Designing a minibinder against the organic hydroperoxide resistance transcriptional regulator

The binder covered a mixed surface on the organic hydroperoxide resistance transcriptional regulator from Bacillota. Two target helices presented tyrosines, lysines and a methionine, a short glycine-containing loop offered backbone groups for hydrogen bonding, and nearby strands carried a histidine and a phenylalanine beside a loop proline.

Target sequence: MLPIFDSICILLAKAEQKHNQFAKEILNQKIGITPVQMMVLYTLYKGDGISLSELGKRCYLDSSTLTGLIDRMESSKLVYRADSPEDRRAYHVFLTEKAIALKDSVMEVLNIVRTEMLKECTAEEIIVFEKVLRKIYQTL

The starting minibinder had 66 residues and laid two helices across this surface.

Starting sequence: ETRLQRKYKRYLRATARWFDLEVEAKMSGAPPEEVERLERRSERLVRILRRLFPMLREEAKRRRAQ

A model of the two together, with the target as the first chain:
């Protein structure tokens, strides 16, 4: 009997759960942030001062989830808001000095998690894996 | 879309690209000199973005005042 319980969709869900669990432990231990907060910080390290709408698109978060997340990150002094030039009722999100100072620690955690998660993989497997993941989220 | 808005968007894209190069270099164990060069370039681009944003806000204020 084939292990039918581990279809590619189920494997993806299980792998993400394991990744999130491991990343959560390391992020909390080394920095004191959550994986979703790290995703927001990573996105903003690429260029902060983007609109809340654009940030939501890049992080694949709905507006209610993102609003609550940004509220918490602002309370933790990781981000701040400024009024949008285009629409005074909208705002753009910037990194604080605290968050900028965390950049090297965030990169270190990303490297630890990546290395451990992929330690049993060949370089060829990693290249293909990244390509497949990009196709999935770019298609859907 | 104004010339300043286009400039801001161009720098935003460039900052993202250079940050990705910095991350790739760190993850691949590139020589420290190369990593430092990429870091300096990324930081310079972020500083440019930070200077442009208040200029965008000021431009928007002037346009609304007309």
């Amino acid at each position: 009997m084939l292990p039918i319980f581990d279809s590619i969709c189920i494997l993806l869900a299980k792998a993400e759960q394991k990744h999130n669990q491991f990343a959560k432990e390391i992020l909390n231990q080394k920095i004191g942030i959550t994986p979703v907060q790290m995703m927001v910080l990573y996105t903003l390290y690429k260029g902060d001062g983007i609109s809340l709408s654009e940030l939501g698109k890049r992080c694949y978060l709905d507006s209610s989830t993102l609003t609550g997340l940004i509220d918490r990150m602002e309370s933790s002094k990781l981000v701040y808001r400024a009024d949008s030039p285009e629409d005074r009722r909208a705002y753009h999100v910037f990194l604080t000095e605290k968050a900028i100072a965390l950049k090297d620690s965030v990169m270190e955690v990303l490297n630890i998690v990546r290395t451990e998660m992929l330690k049993e993989c060949t370089a060829e497997e990693i290249i293909v894996f990244e390509k497949v993941l990009r196709k999935i989220y770019q298609t859907l | 879309e104004t010339r300043l808005q286009r400039k801001y968007k161009r720098y935003l894209r460039a900052t993202a690209r250079w940050f990705d190069l910095e991350v790739e270099a760190k993850m691949s164990g590139a020589p420290p000199e190369e990593v430092e060069r990429l870091e300096r370039r990324s930081e310079r681009l972020v500083r440019i973005l930070r200077r442009l944003f208040p200029m965008l806000r000021e431009e928007a204020k002037r346009r609304r005042a007309q």

Every structure and outcome here was computed, and none came from measurement. Each step made one swap in the binder and was compared with the running best, initially the starting design.

1. R64M was predicted to diminish binding. In the binder's second helix, R64 had hydrogen-bonded to the backbone of target P85, which methionine's side chain cannot do. The variant could not be placed reliably, so that lost bond was only a plausible cause.

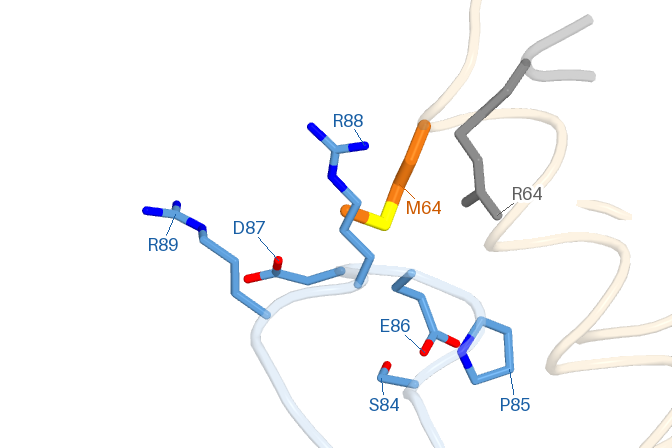
R64M is overlaid on the earlier pose, with the old side chain gray, the new one orange and target residues, including P85 and R88, blue. Throughout, dashed lines are the polar contacts of just the one model drawn; a bond that most other predictions lack is treated as absent in the text.

2. R50K gave a poorer predicted binder. The second-helix arginine had formed a salt bridge with target D48 and a hydrogen bond to the backbone of target L95. No dependable pose emerged, but lysine may have lacked the reach and branched tip to serve both.

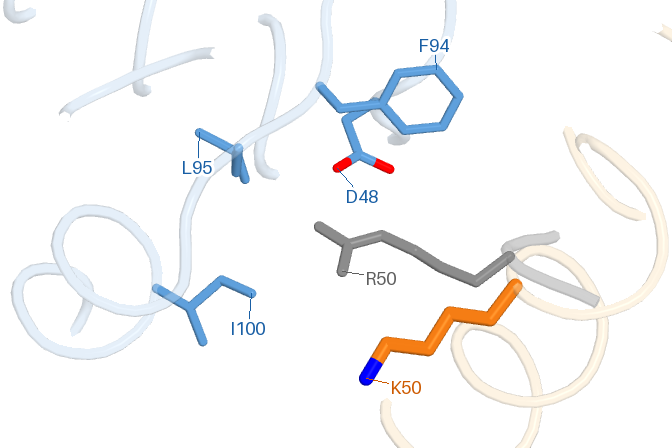
R50K is overlaid on the earlier pose beside target D48, F94 and L95.

3. R57L left predicted binding about the same and was not kept. On the second helix, arginine had paired with target D83 and rested against P85, whereas leucine only grazed that stretch. The salt bridge therefore appeared dispensable.

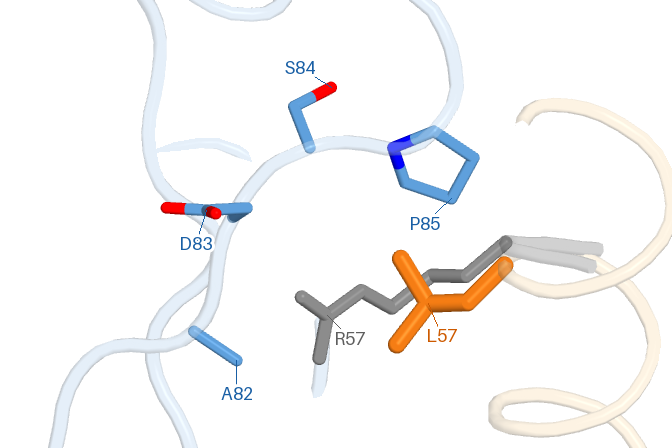
R57L is shown with target D83, S84 and P85.

4. M27S was disfavored by the calculation. The first-helix methionine had lain against target L110 and N111. Small, polar serine probably could not cover that surface, although the variant's placement was too uncertain to tell.

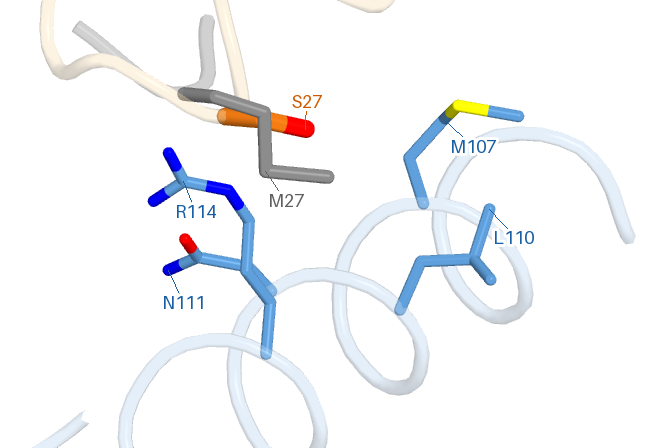
M27S is overlaid on the earlier pose near target M107, L110 and N111.

5. L12F made no clear difference to the prediction, and the starting design stayed. Like leucine at this first-helix position, phenylalanine nestled against target G47 and I50. It also reached target R58, but the added contact brought no evident benefit.

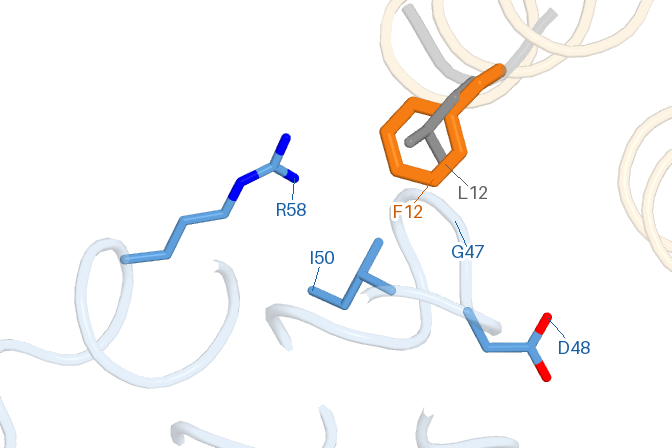
L12F is shown with target G47, I50 and R58.

6. L12R was predicted to boost binding greatly and became the running best. In place of leucine's nonpolar contacts, arginine hydrogen-bonded to the backbone of target G47 and D48. Exposed loop carbonyls suit arginine's several donors, and these bonds apparently outweighed the nearby positive charge of target R58.

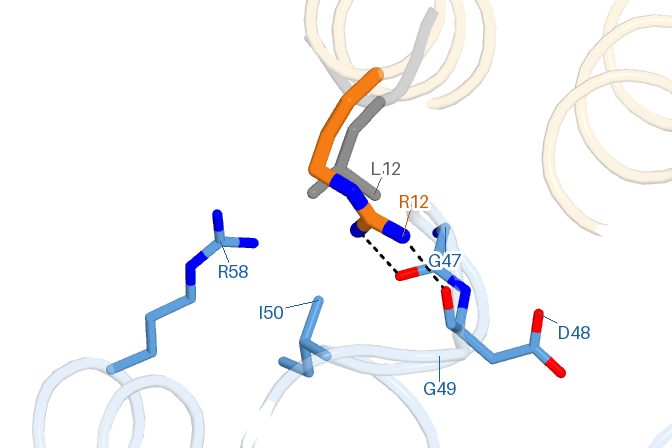
L12R is shown with target G47, D48 and R58.

7. E39K was neither favored nor disfavored, and was set aside. The second-helix glutamate had sat near the like charge of target D104, and lysine turned that into a salt bridge. The contacts did not explain why this failed to help.

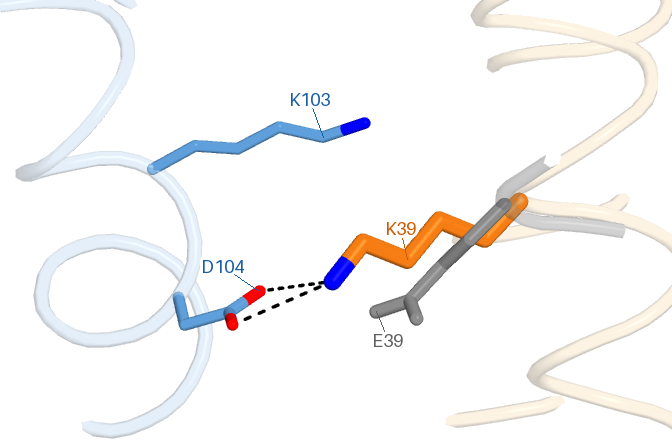
E39K is shown with target K103 and D104.

8. F53N brought a large predicted loss. From the second helix, phenylalanine had packed against target P85, H92 and F94. The model found no convincing arrangement for the variant; a small amide was presumably a poor match for this cluster of rings.

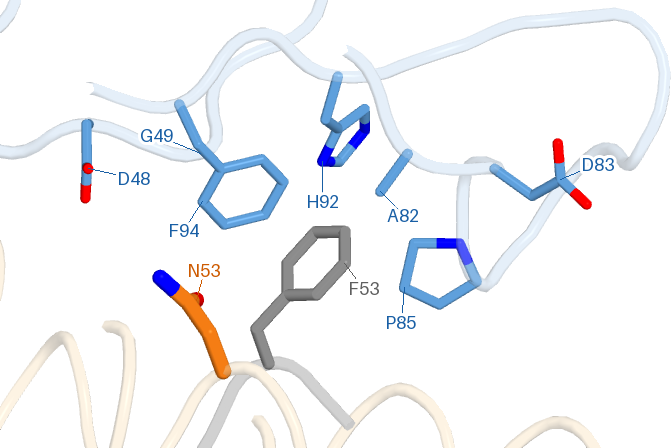
F53N is shown with target P85, H92 and F94.

9. F19L made the design far less likely to bind, by the model. The first-helix ring had touched target Y42, Y45, K46, K103 and M107, spanning both target helices. Leucine yielded no trustworthy pose, which suggested that this site needed phenylalanine's size or flat shape as well as its hydrophobicity.

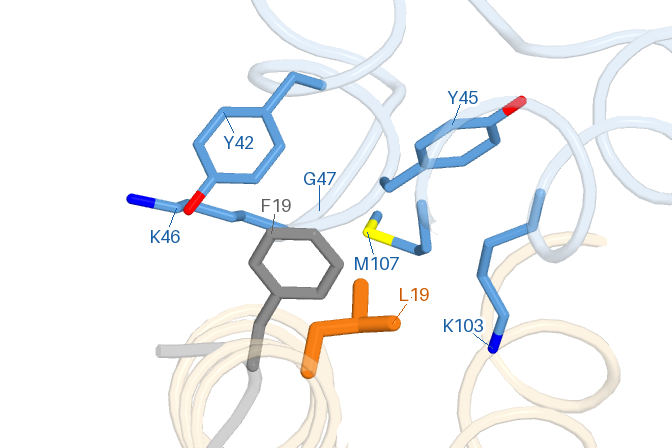
F19L is shown with target Y42, Y45, K46 and M107.

10. E22Y produced a better predicted binder and was carried forward. The first-helix glutamate had paired with target K103, while tyrosine leaned against K103 and M107. Binder E39 and E43 now formed salt bridges with that lysine, so the gain may have come partly from rearranged charge pairing.

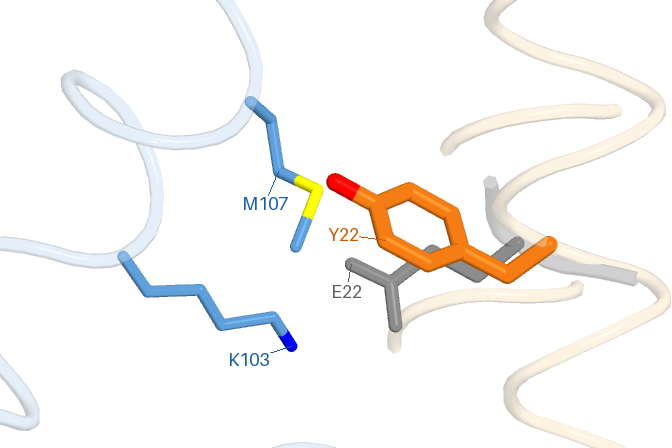
E22Y is shown with target K103 and M107.

11. S42H was favored by the calculation and joined the running best. Serine, on the second helix, had made no lasting target contact. Histidine hydrogen-bonded to the backbone of target Y45 and K46, so its longer reach probably helped. Binder Y22 meanwhile lost touch with target M107.

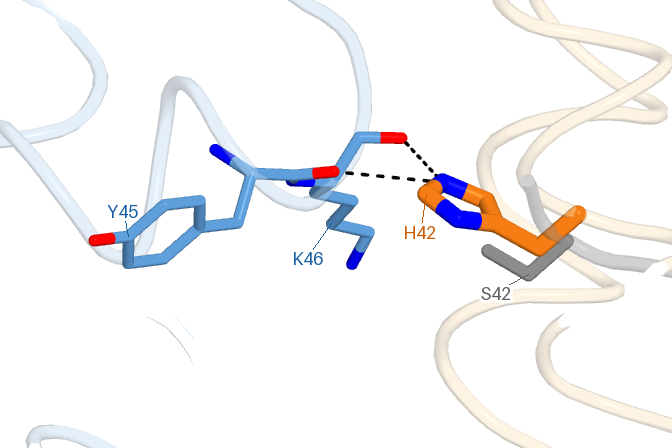
S42H is shown with target Y45 and K46.

12. L56I left the prediction essentially level and was dropped. Both isomers rested on target P85 from the second helix, suggesting that either branching pattern fitted. Elsewhere, binder Y8 lost its hydrogen bond to the backbone of target G49, with no evident net cost.

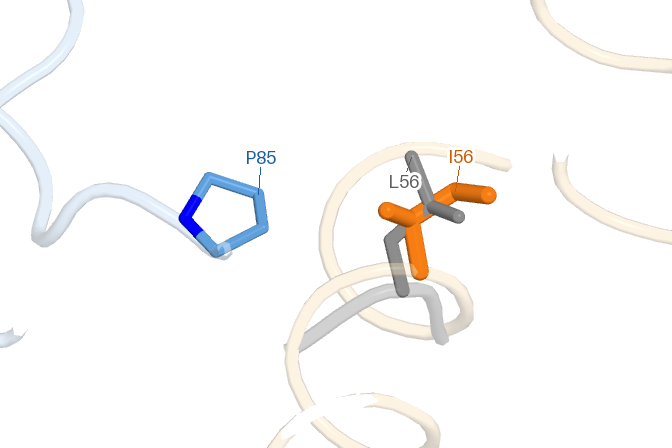
L56I is shown with target P85.

13. F53K was predicted to diminish binding sharply. Lysine hydrogen-bonded to target H92 and the G49 backbone and still lay against H92, but it gave up phenylalanine's packing with target A82, P85 and F94. As with asparagine, a polar side chain seemed unable to replace the broad ring.

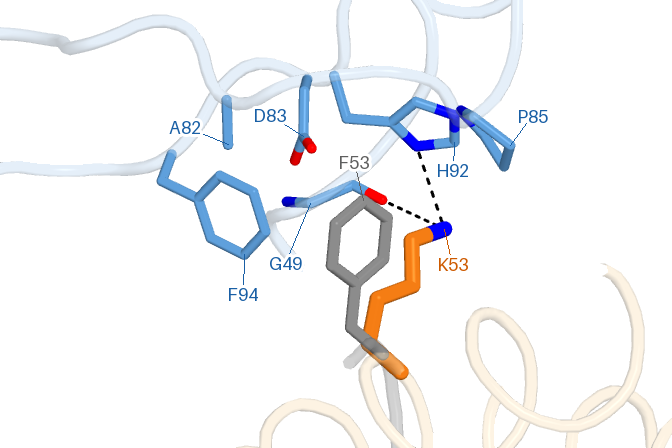
F53K is shown with target G49, P85, H92 and F94.

14. R12Q came out as a predicted loss. Arginine had bonded to the backbone of target G47 and D48 and leaned on I50, whereas glutamine merely brushed target G49 and I50. Glutamine can donate hydrogen bonds too, but was probably too short here.

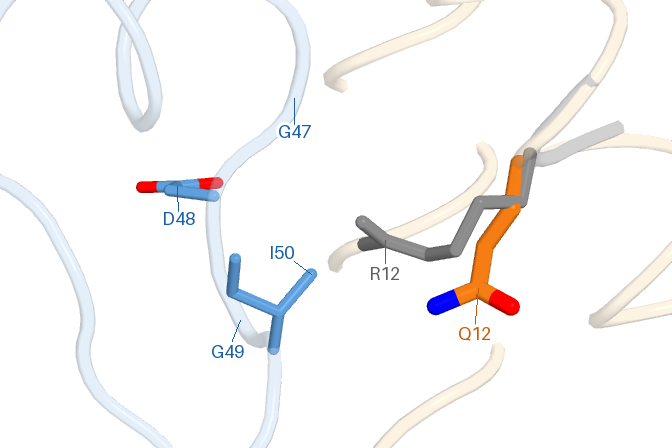
R12Q is shown with target G47, D48, G49 and I50.

15. R63K had little effect on predicted binding and was not adopted. Near the end of the second helix, arginine had formed a salt bridge with target E86, while lysine found no regular partner. That pairing seemed to contribute little.

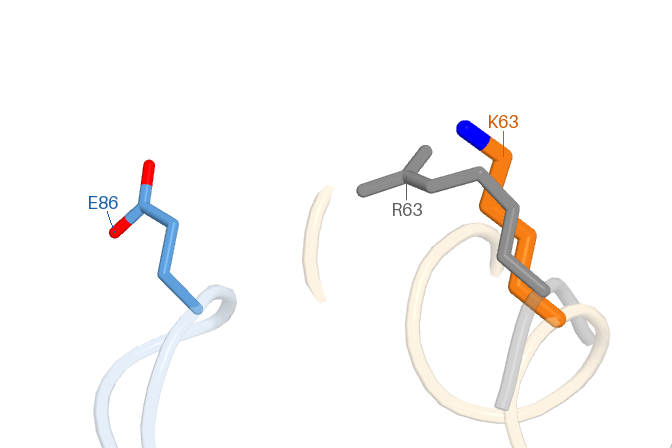
R63K is shown with target E86.

16. T15E was strongly disfavored by the calculation. The first-helix threonine had only skimmed target K46 and G47. Glutamate gained a salt bridge with target R58, but the binder shifted, and its Y8 and R12 lost their bonds to the target loop backbone. That disruption likely cost more than the new pair supplied.

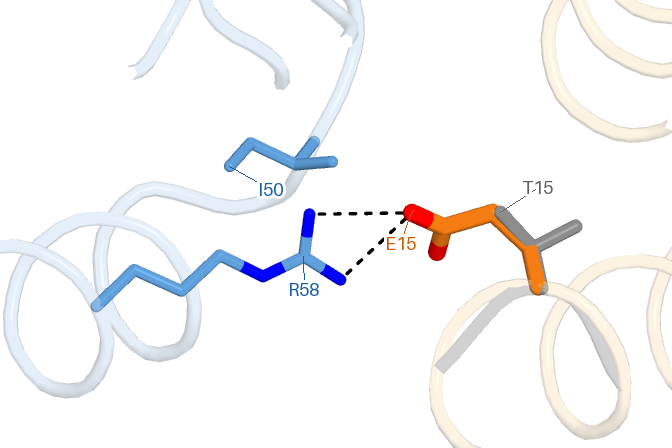
T15E is shown near target I50 and R58, with the old binder overlaid on the new pose.

17. A16E brought neither a predicted gain nor a loss, so alanine stayed. Glutamate preserved this first-helix position's contact with target K46 and added a salt bridge with target R58. Even without a shift in pose, pairing with that arginine offered no apparent advantage.

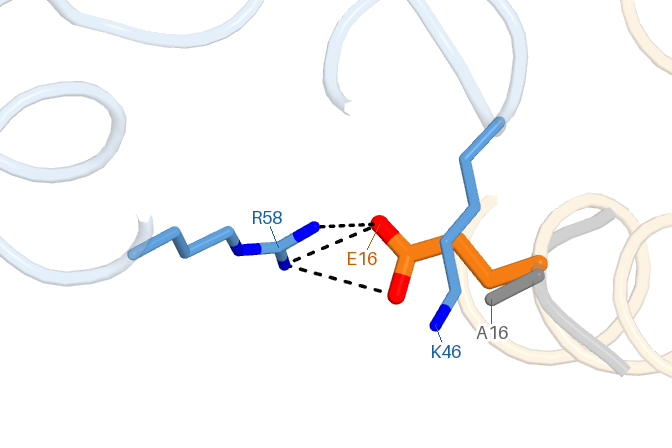
A16E is shown with target K46 and R58.

18. K7L left the design about as likely to bind, by the model, and was not retained. Neither side chain engaged the target consistently from this first-helix site, which probably explained why removing the charge mattered so little.

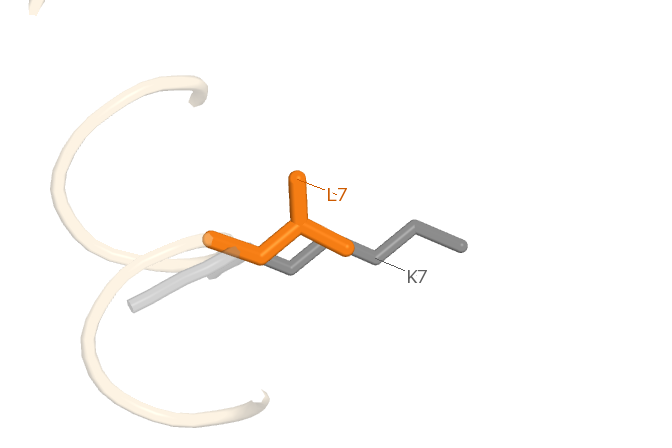
K7L is shown with no target residue near enough to draw.

19. R12I made a far poorer predicted binder. Isoleucine lost arginine's hydrogen bonds to target G47 and D48 and its contact with I50, and scarcely reached target R58. Together with leucine, phenylalanine and glutamine, it suggested that this position rewarded a long hydrogen-bond donor.

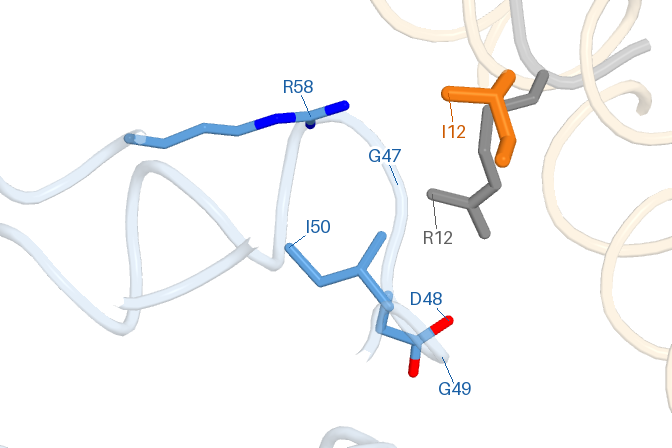
R12I is shown with target G47, D48, I50 and R58.

The best design overall carried L12R, E22Y and S42H. It was a far better predicted binder than the start, and its interface was modelled with confidence.

Final sequence: ETRLQRKYKRYRRATARWFDLYVEAKMSGAPPEEVERLERRHERLVRILRRLFPMLREEAKRRRAQ

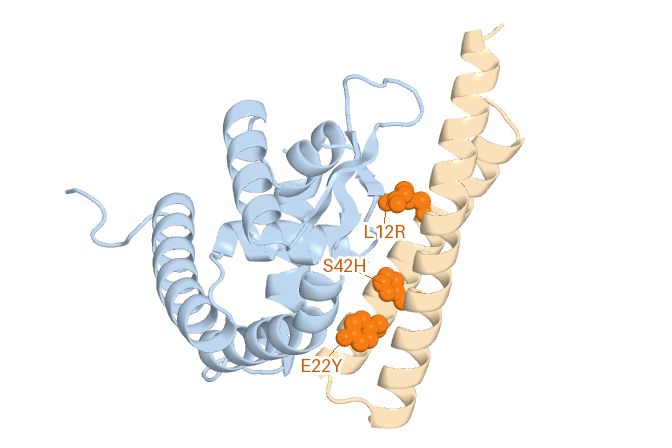
The final complex is shown with the target pale blue, the binder pale orange and the side chains changed by L12R, E22Y and S42H as orange spheres.

On this target, the predictions favored aromatic anchors combined with hydrogen bonds to exposed backbone. Binder F19 spanned the two target helices, and binder F53 covered the patch around target P85, H92 and F94. Arginine at binder position 12 and histidine at 42 reached the target backbone from Y45 to D48. Arginines at binder positions 50 and 64 also bonded to backbone and were preferred to the replacements tried, as was the long, nonpolar methionine at 27. Tyrosine was favored at binder position 22, although it kept no steady target contact in the final complex and may have acted indirectly.

The predictions argued against making either anchor smaller or polar, replacing the backbone-binding arginines, or placing glutamate at binder position 15. Added salt bridges alone earned nothing, and those from binder positions 57 and 63 appeared expendable. What the calculation favored most was broad ring packing, together with donors long enough to reach the target's backbone.